# Mutating a minibinder against a bacterial COQ10 START domain protein

The target is a bacterial coenzyme Q-binding protein COQ10 START domain-containing protein.

Target sequence: MSTKITSQDRGFLLESRVTVSRKREDVFDIFANAYNLEDMTPPALRFEILTPDPIIMRAGLILDYRLRLRGIPFRWQSEITVWEPPHRFVDEQRRGPFLWWIHEHSFADADEGGRTRVTDRVSYSVPGGAIVHTLFVARELRAIFNYRAKRLEALLRLNR

Starting binder sequence: DRYAKKYFAEIFEKYFKNDDLYRKLVSDDDDDDLSDEELEKRKKLAVKAKKLAVKLLKELANE

The site includes the target's hydrophobic strand residues L69, I72 and F74, loop prolines P97 and P127, and helical residues V132, L135 and F136. Target arginines R70, R95 and R139 add positive charge. The 63-residue binder has three helices, and the first makes most of the contacts. Below, residues numbered up to 63 are the binder's, and higher numbers are the target's.

All structures and binding effects here are computed predictions, not experimental measurements. Each variant is compared with the current lead, initially the starting design.

## F8Y+F12Y

Both phenylalanines sit in helix 1: F8 rests against P97, V126, P127, V132 and V137, and F12 against V132 and F136. The pair of mutations is predicted to diminish binding. No reliable bound arrangement emerges. Burying hydroxyl groups in this nonpolar patch may be costly, though neither mutation is tested alone.

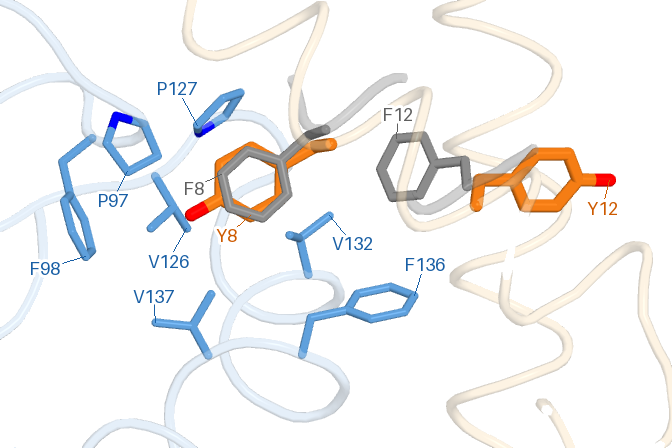
F8Y+F12Y near target P97, P127, V132 and F136, with old side chains gray, new ones orange and target residues blue. Each close-up shows one of several predicted models, with close polar atoms joined by dashes; the text counts only contacts that most of the models share.

## F8T+Y15W

This variant shrinks F8 in its proline and valine patch and enlarges helix 1's Y15, which hydrogen-bonds to R70 and lies against R70 and F136. Computed binding goes down, and the binder's placement is uncertain. Lost nonpolar surface, a lost hydroxyl or both could be responsible.

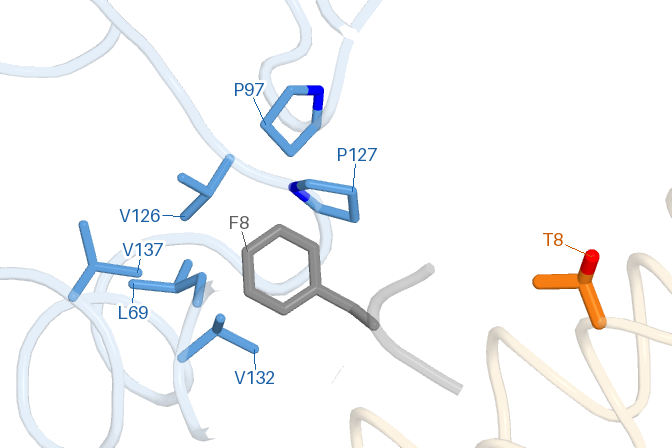
F8T, overlaid on the current lead's pose, near target P97, V126, P127 and V132.

## Y15N

Now Y15, the partner of R70 and F136, changes alone. The variant scores below the current lead and cannot be placed with confidence. Asparagine can form hydrogen bonds, but is probably too short to replace tyrosine's reach and ring surface.

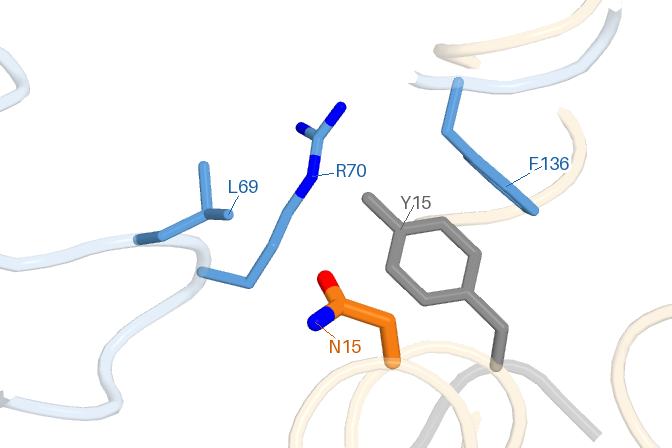
Y15N beside target L69, R70 and F136.

## I11K

I11, in helix 1, nestles against R70, I72 and F136. Lysine here is predicted to diminish binding. Its contacts are uncertain, but a positive charge is plausibly unwelcome among hydrophobic groups and beside an arginine.

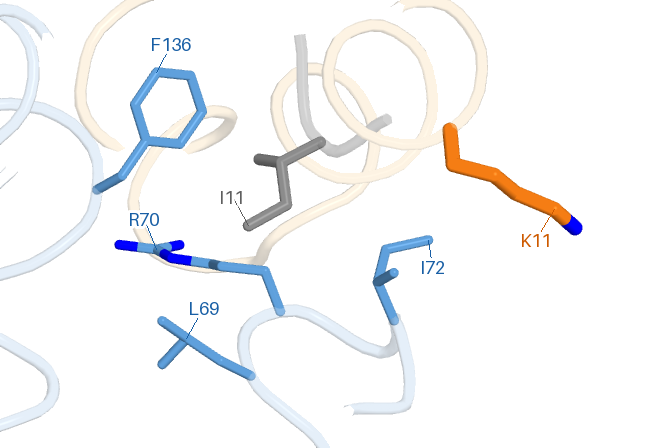
I11K, overlaid on the current lead's pose, near target R70, I72 and F136.

## R42L

R42, in helix 3, only grazes T134 and L135. With leucine, computed binding goes down and no dependable pose results. Such faint original contacts do not explain the loss.

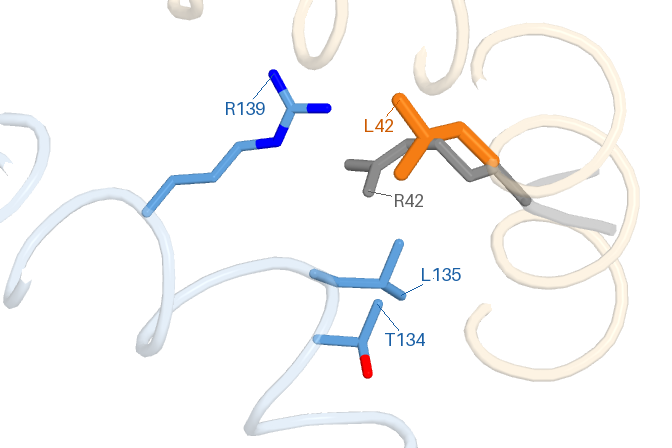
R42L with target T134, L135 and R139.

## A4L

A4, early in helix 1, tucks its methyl group against P97 and P127. The leucine variant scores below the current lead, with its position on the target unresolved. A likely reason is that the helix passes too close to the prolines to admit more bulk.

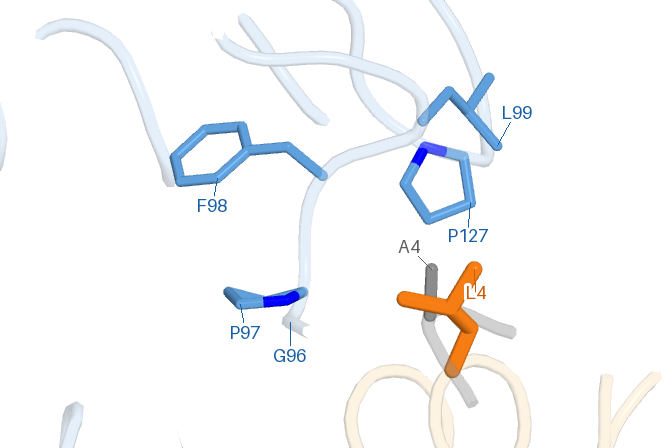
A4L near target G96, P97, F98, L99 and P127.

## Y3R

Y3, in helix 1, hydrogen-bonds to the backbone of R75 and leans on R95 and G96. Computed binding is essentially unchanged, and the mutation is not kept. R3 still touches R95, but loses the hydrogen bond and brings like charges together. This suggests a fairly tolerant position.

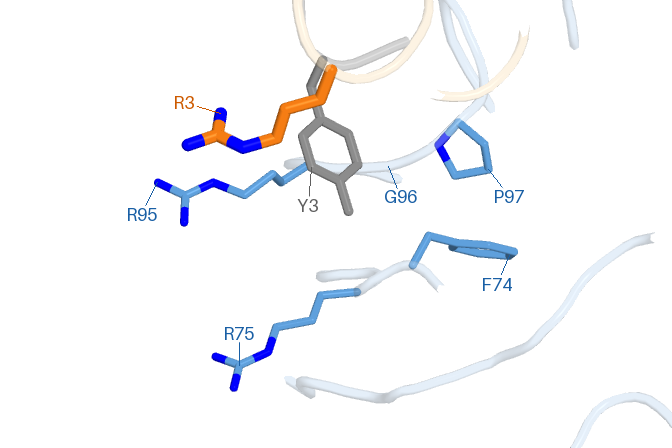
Y3R near target R75, R95 and G96.

## A4I

The alanine against P97 and P127 now becomes isoleucine. Computed binding goes down, without a trustworthy pose. Together with A4L, this points to limited room at position 4.

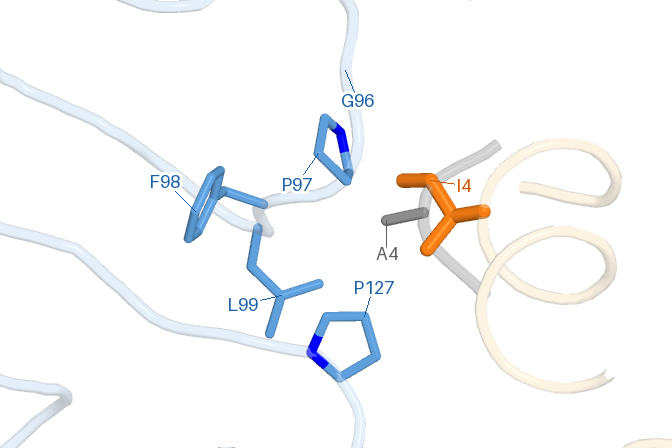
A4I near target G96, P97, F98, L99 and P127.

## Y7E+I11L

Y7, in helix 1, hydrogen-bonds to the backbones of L69 and I72 and contacts both residues, along with F74 and P97. I11 meets R70, I72 and F136. The double mutation is predicted to diminish binding and leaves the complex poorly defined. Putting a carboxylate in place of the ring looks costly, but this variant alone cannot separate the two effects.

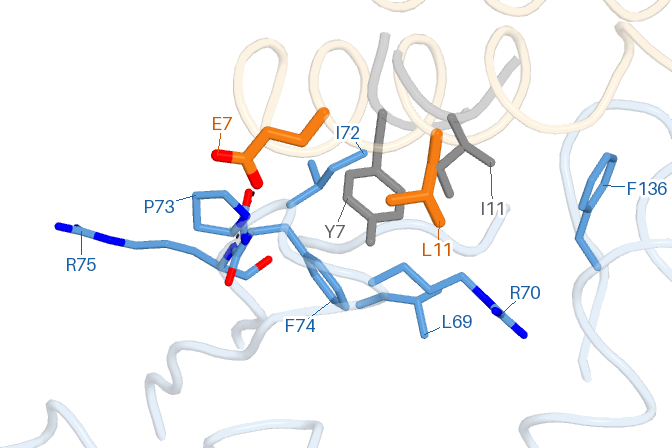
Y7E+I11L near target L69, R70, I72, F74 and F136.

## I11L

Here Y7 stays, and only the isoleucine facing R70, I72 and F136 changes. The variant scores far above the starting design and becomes the current lead.

L11 keeps the same partners. Elsewhere, binder L52 shifts from G128 to I131, and Y7 loses its hydrogen bond to I72. These changes do not readily explain so large a gain. Leucine branches farther from the backbone than isoleucine, so it may fit better, and it generally favors helices more. The result also implicates Y7E in the previous loss: one mutation can mask another's benefit.

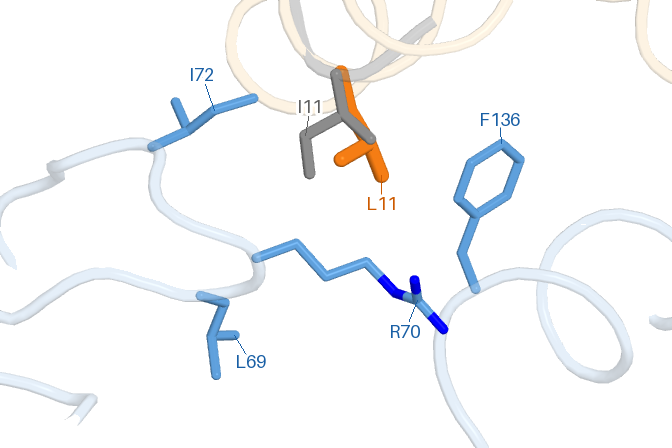
I11L with target L69, R70, I72 and F136.

## Y3D+F8V

In the current lead, Y3 touches F74, R95 and G96 and hydrogen-bonds to the R75 backbone, while F8 covers its proline and valine patch. Computed binding goes up, and both mutations are carried forward with I11L.

D3 forms a salt bridge with R95, V8 retains P127 and V132, and binder A4 gains contact with L99. The charge pair may help, or the smaller valine may let the helix settle differently. Neither can be credited alone.

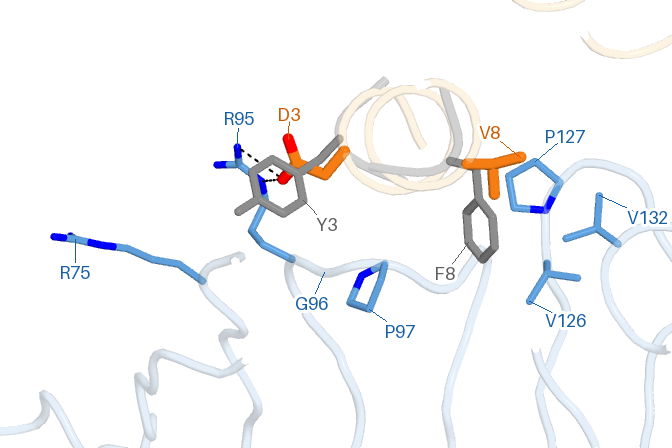
Y3D+F8V near target R95, P97, P127 and V132.

## K24W

K24, in helix 2, has no persistent contact with the target. Tryptophan is predicted to diminish binding greatly, and the binder has no well-defined placement. Interface contacts offer no explanation, though a bulky ring might disturb the binder's own fold.

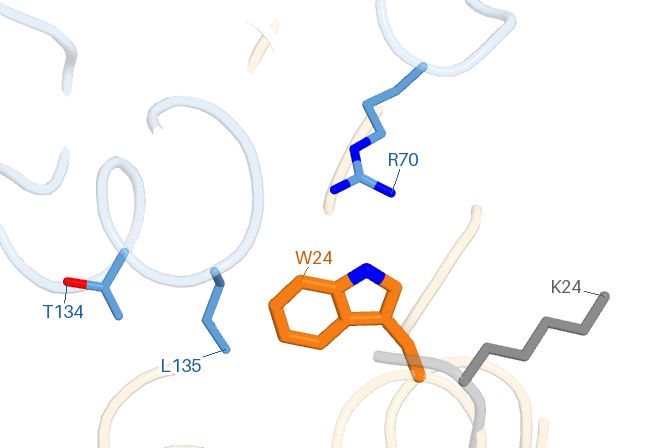
K24W with target R70, T134 and L135.

## L56F

L56, in helix 3, also makes no lasting target contact. Phenylalanine is predicted to boost binding and joins the current lead. F56 reaches P127, while binder L52 lets go of I131. Aromatic rings often sit well against proline, which may explain the gain.

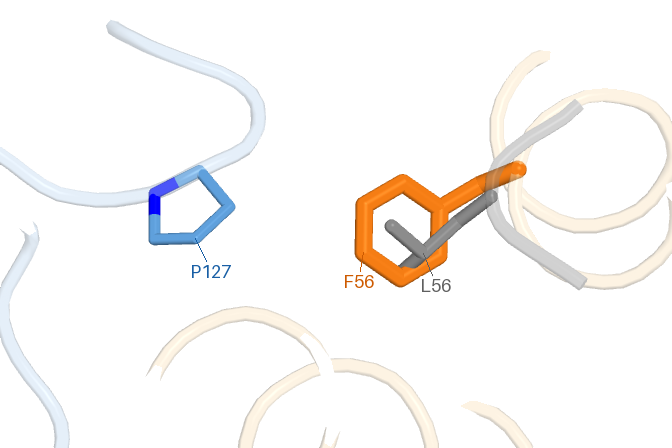
L56F with target P127.

## D3Q+L45M

D3 holds the salt bridge to R95, and L45, in helix 3, lies against T134 and L135. This variant scores far below the current lead.

Q3 hydrogen-bonds to R95 and the R75 backbone and touches G96, while M45 keeps leucine's partners. Binder A4 loses its packing against L99, as does binder D28 against R139. The missing charge pair or the more flexible methionine could be responsible. New hydrogen bonds do not guarantee a better prediction.

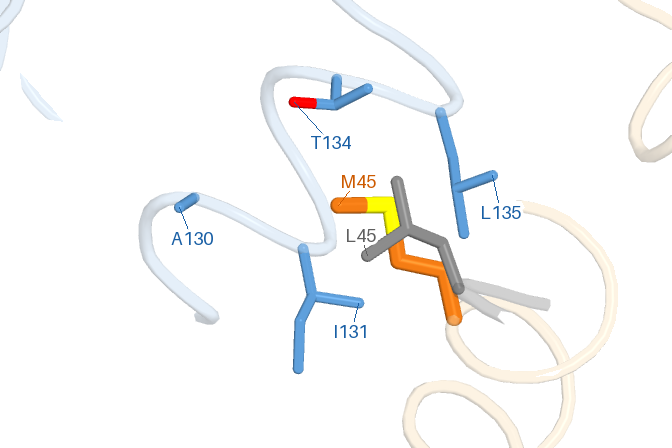
L45M near target A130, I131, T134 and L135.

## L11Y

The leucine against R70, I72 and F136 becomes tyrosine. Computed binding goes down sharply, and no convincing pose is found. With leucine also preferred to isoleucine and lysine, this spot appears to select for shape as well as hydrophobicity.

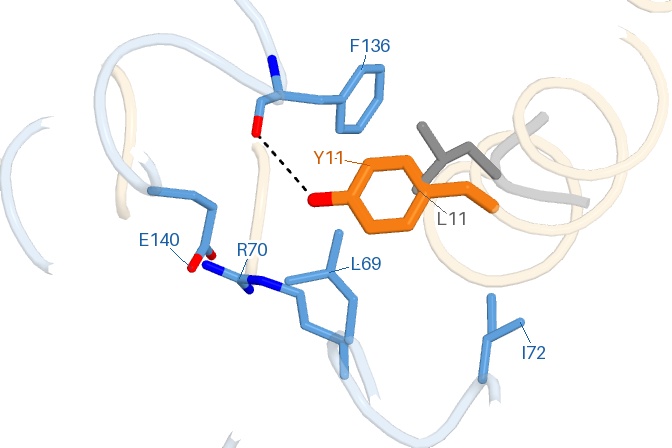
L11Y near target R70, I72, F136 and E140.

## Y7L

Y7 hydrogen-bonds to the L69 backbone and contacts L69, I72, F74 and P97. The leucine variant scores far below the current lead.

L7 keeps I72, F74 and P97 but loses L69 entirely. Binder A4 and K14 lose their packing against L99 and I72 respectively, although L52 gains G128 and I131. As with Y7E, the likely lesson is that tyrosine supplies both a broad nonpolar face and a well-placed hydrogen bond donor.

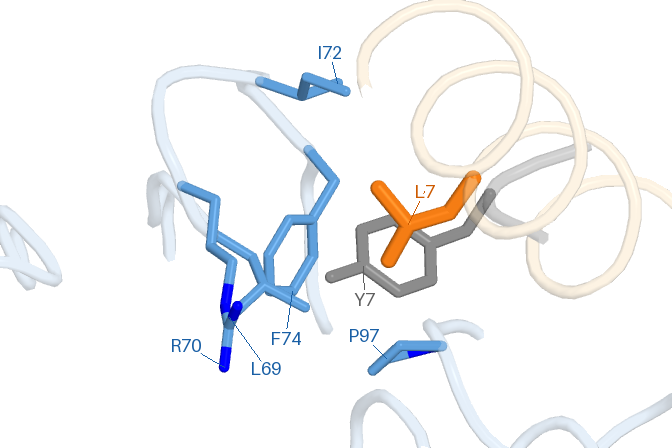
Y7L near target L69, I72, F74 and P97.

## The final design and what this target wants

The best design is Y3D+F8V+I11L+L56F. It scores far above the start, and its interface is predicted with confidence.

Final binder sequence: DRDAKKYVAELFEKYFKNDDLYRKLVSDDDDDDLSDEELEKRKKLAVKAKKLAVKFLKELANE

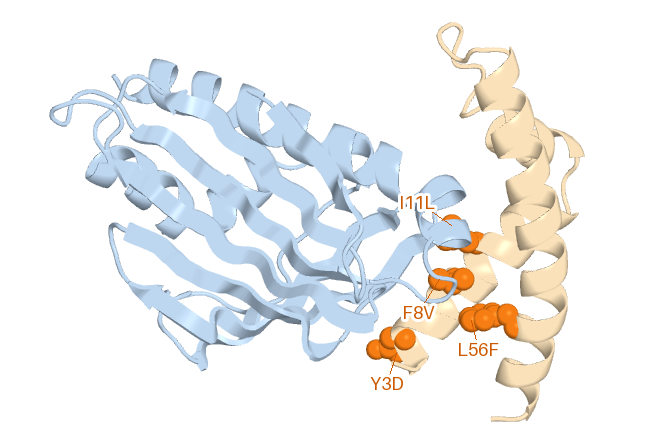
The final complex, with the target pale blue, the binder pale orange and the side chains of Y3D+F8V+I11L+L56F as orange spheres.

The predictions favor an interface carried by helix 1: a small alanine at position 4 beside the target prolines, tyrosine at 7 reaching the L69 backbone, leucine at 11 against I72 and F136, and tyrosine at 15 bonding to R70. Nonpolar V8 and F12 cover V132, and acidic D3 pairs with R95, though support for these three comes only from double mutations.

From helix 3, the predictions favor an aromatic ring at 56 against P127. In the final model, binder L25 and L45 also cover L135, and loop residues D28 and D31 form salt bridges with R139.

The predictions argue against bulk at 4, giving up tyrosine at 7 or 15, and lysine or tyrosine at 11. They also disfavor the hydrophobic replacements tried at K24 and R42, even though those residues make little or no contact with the target.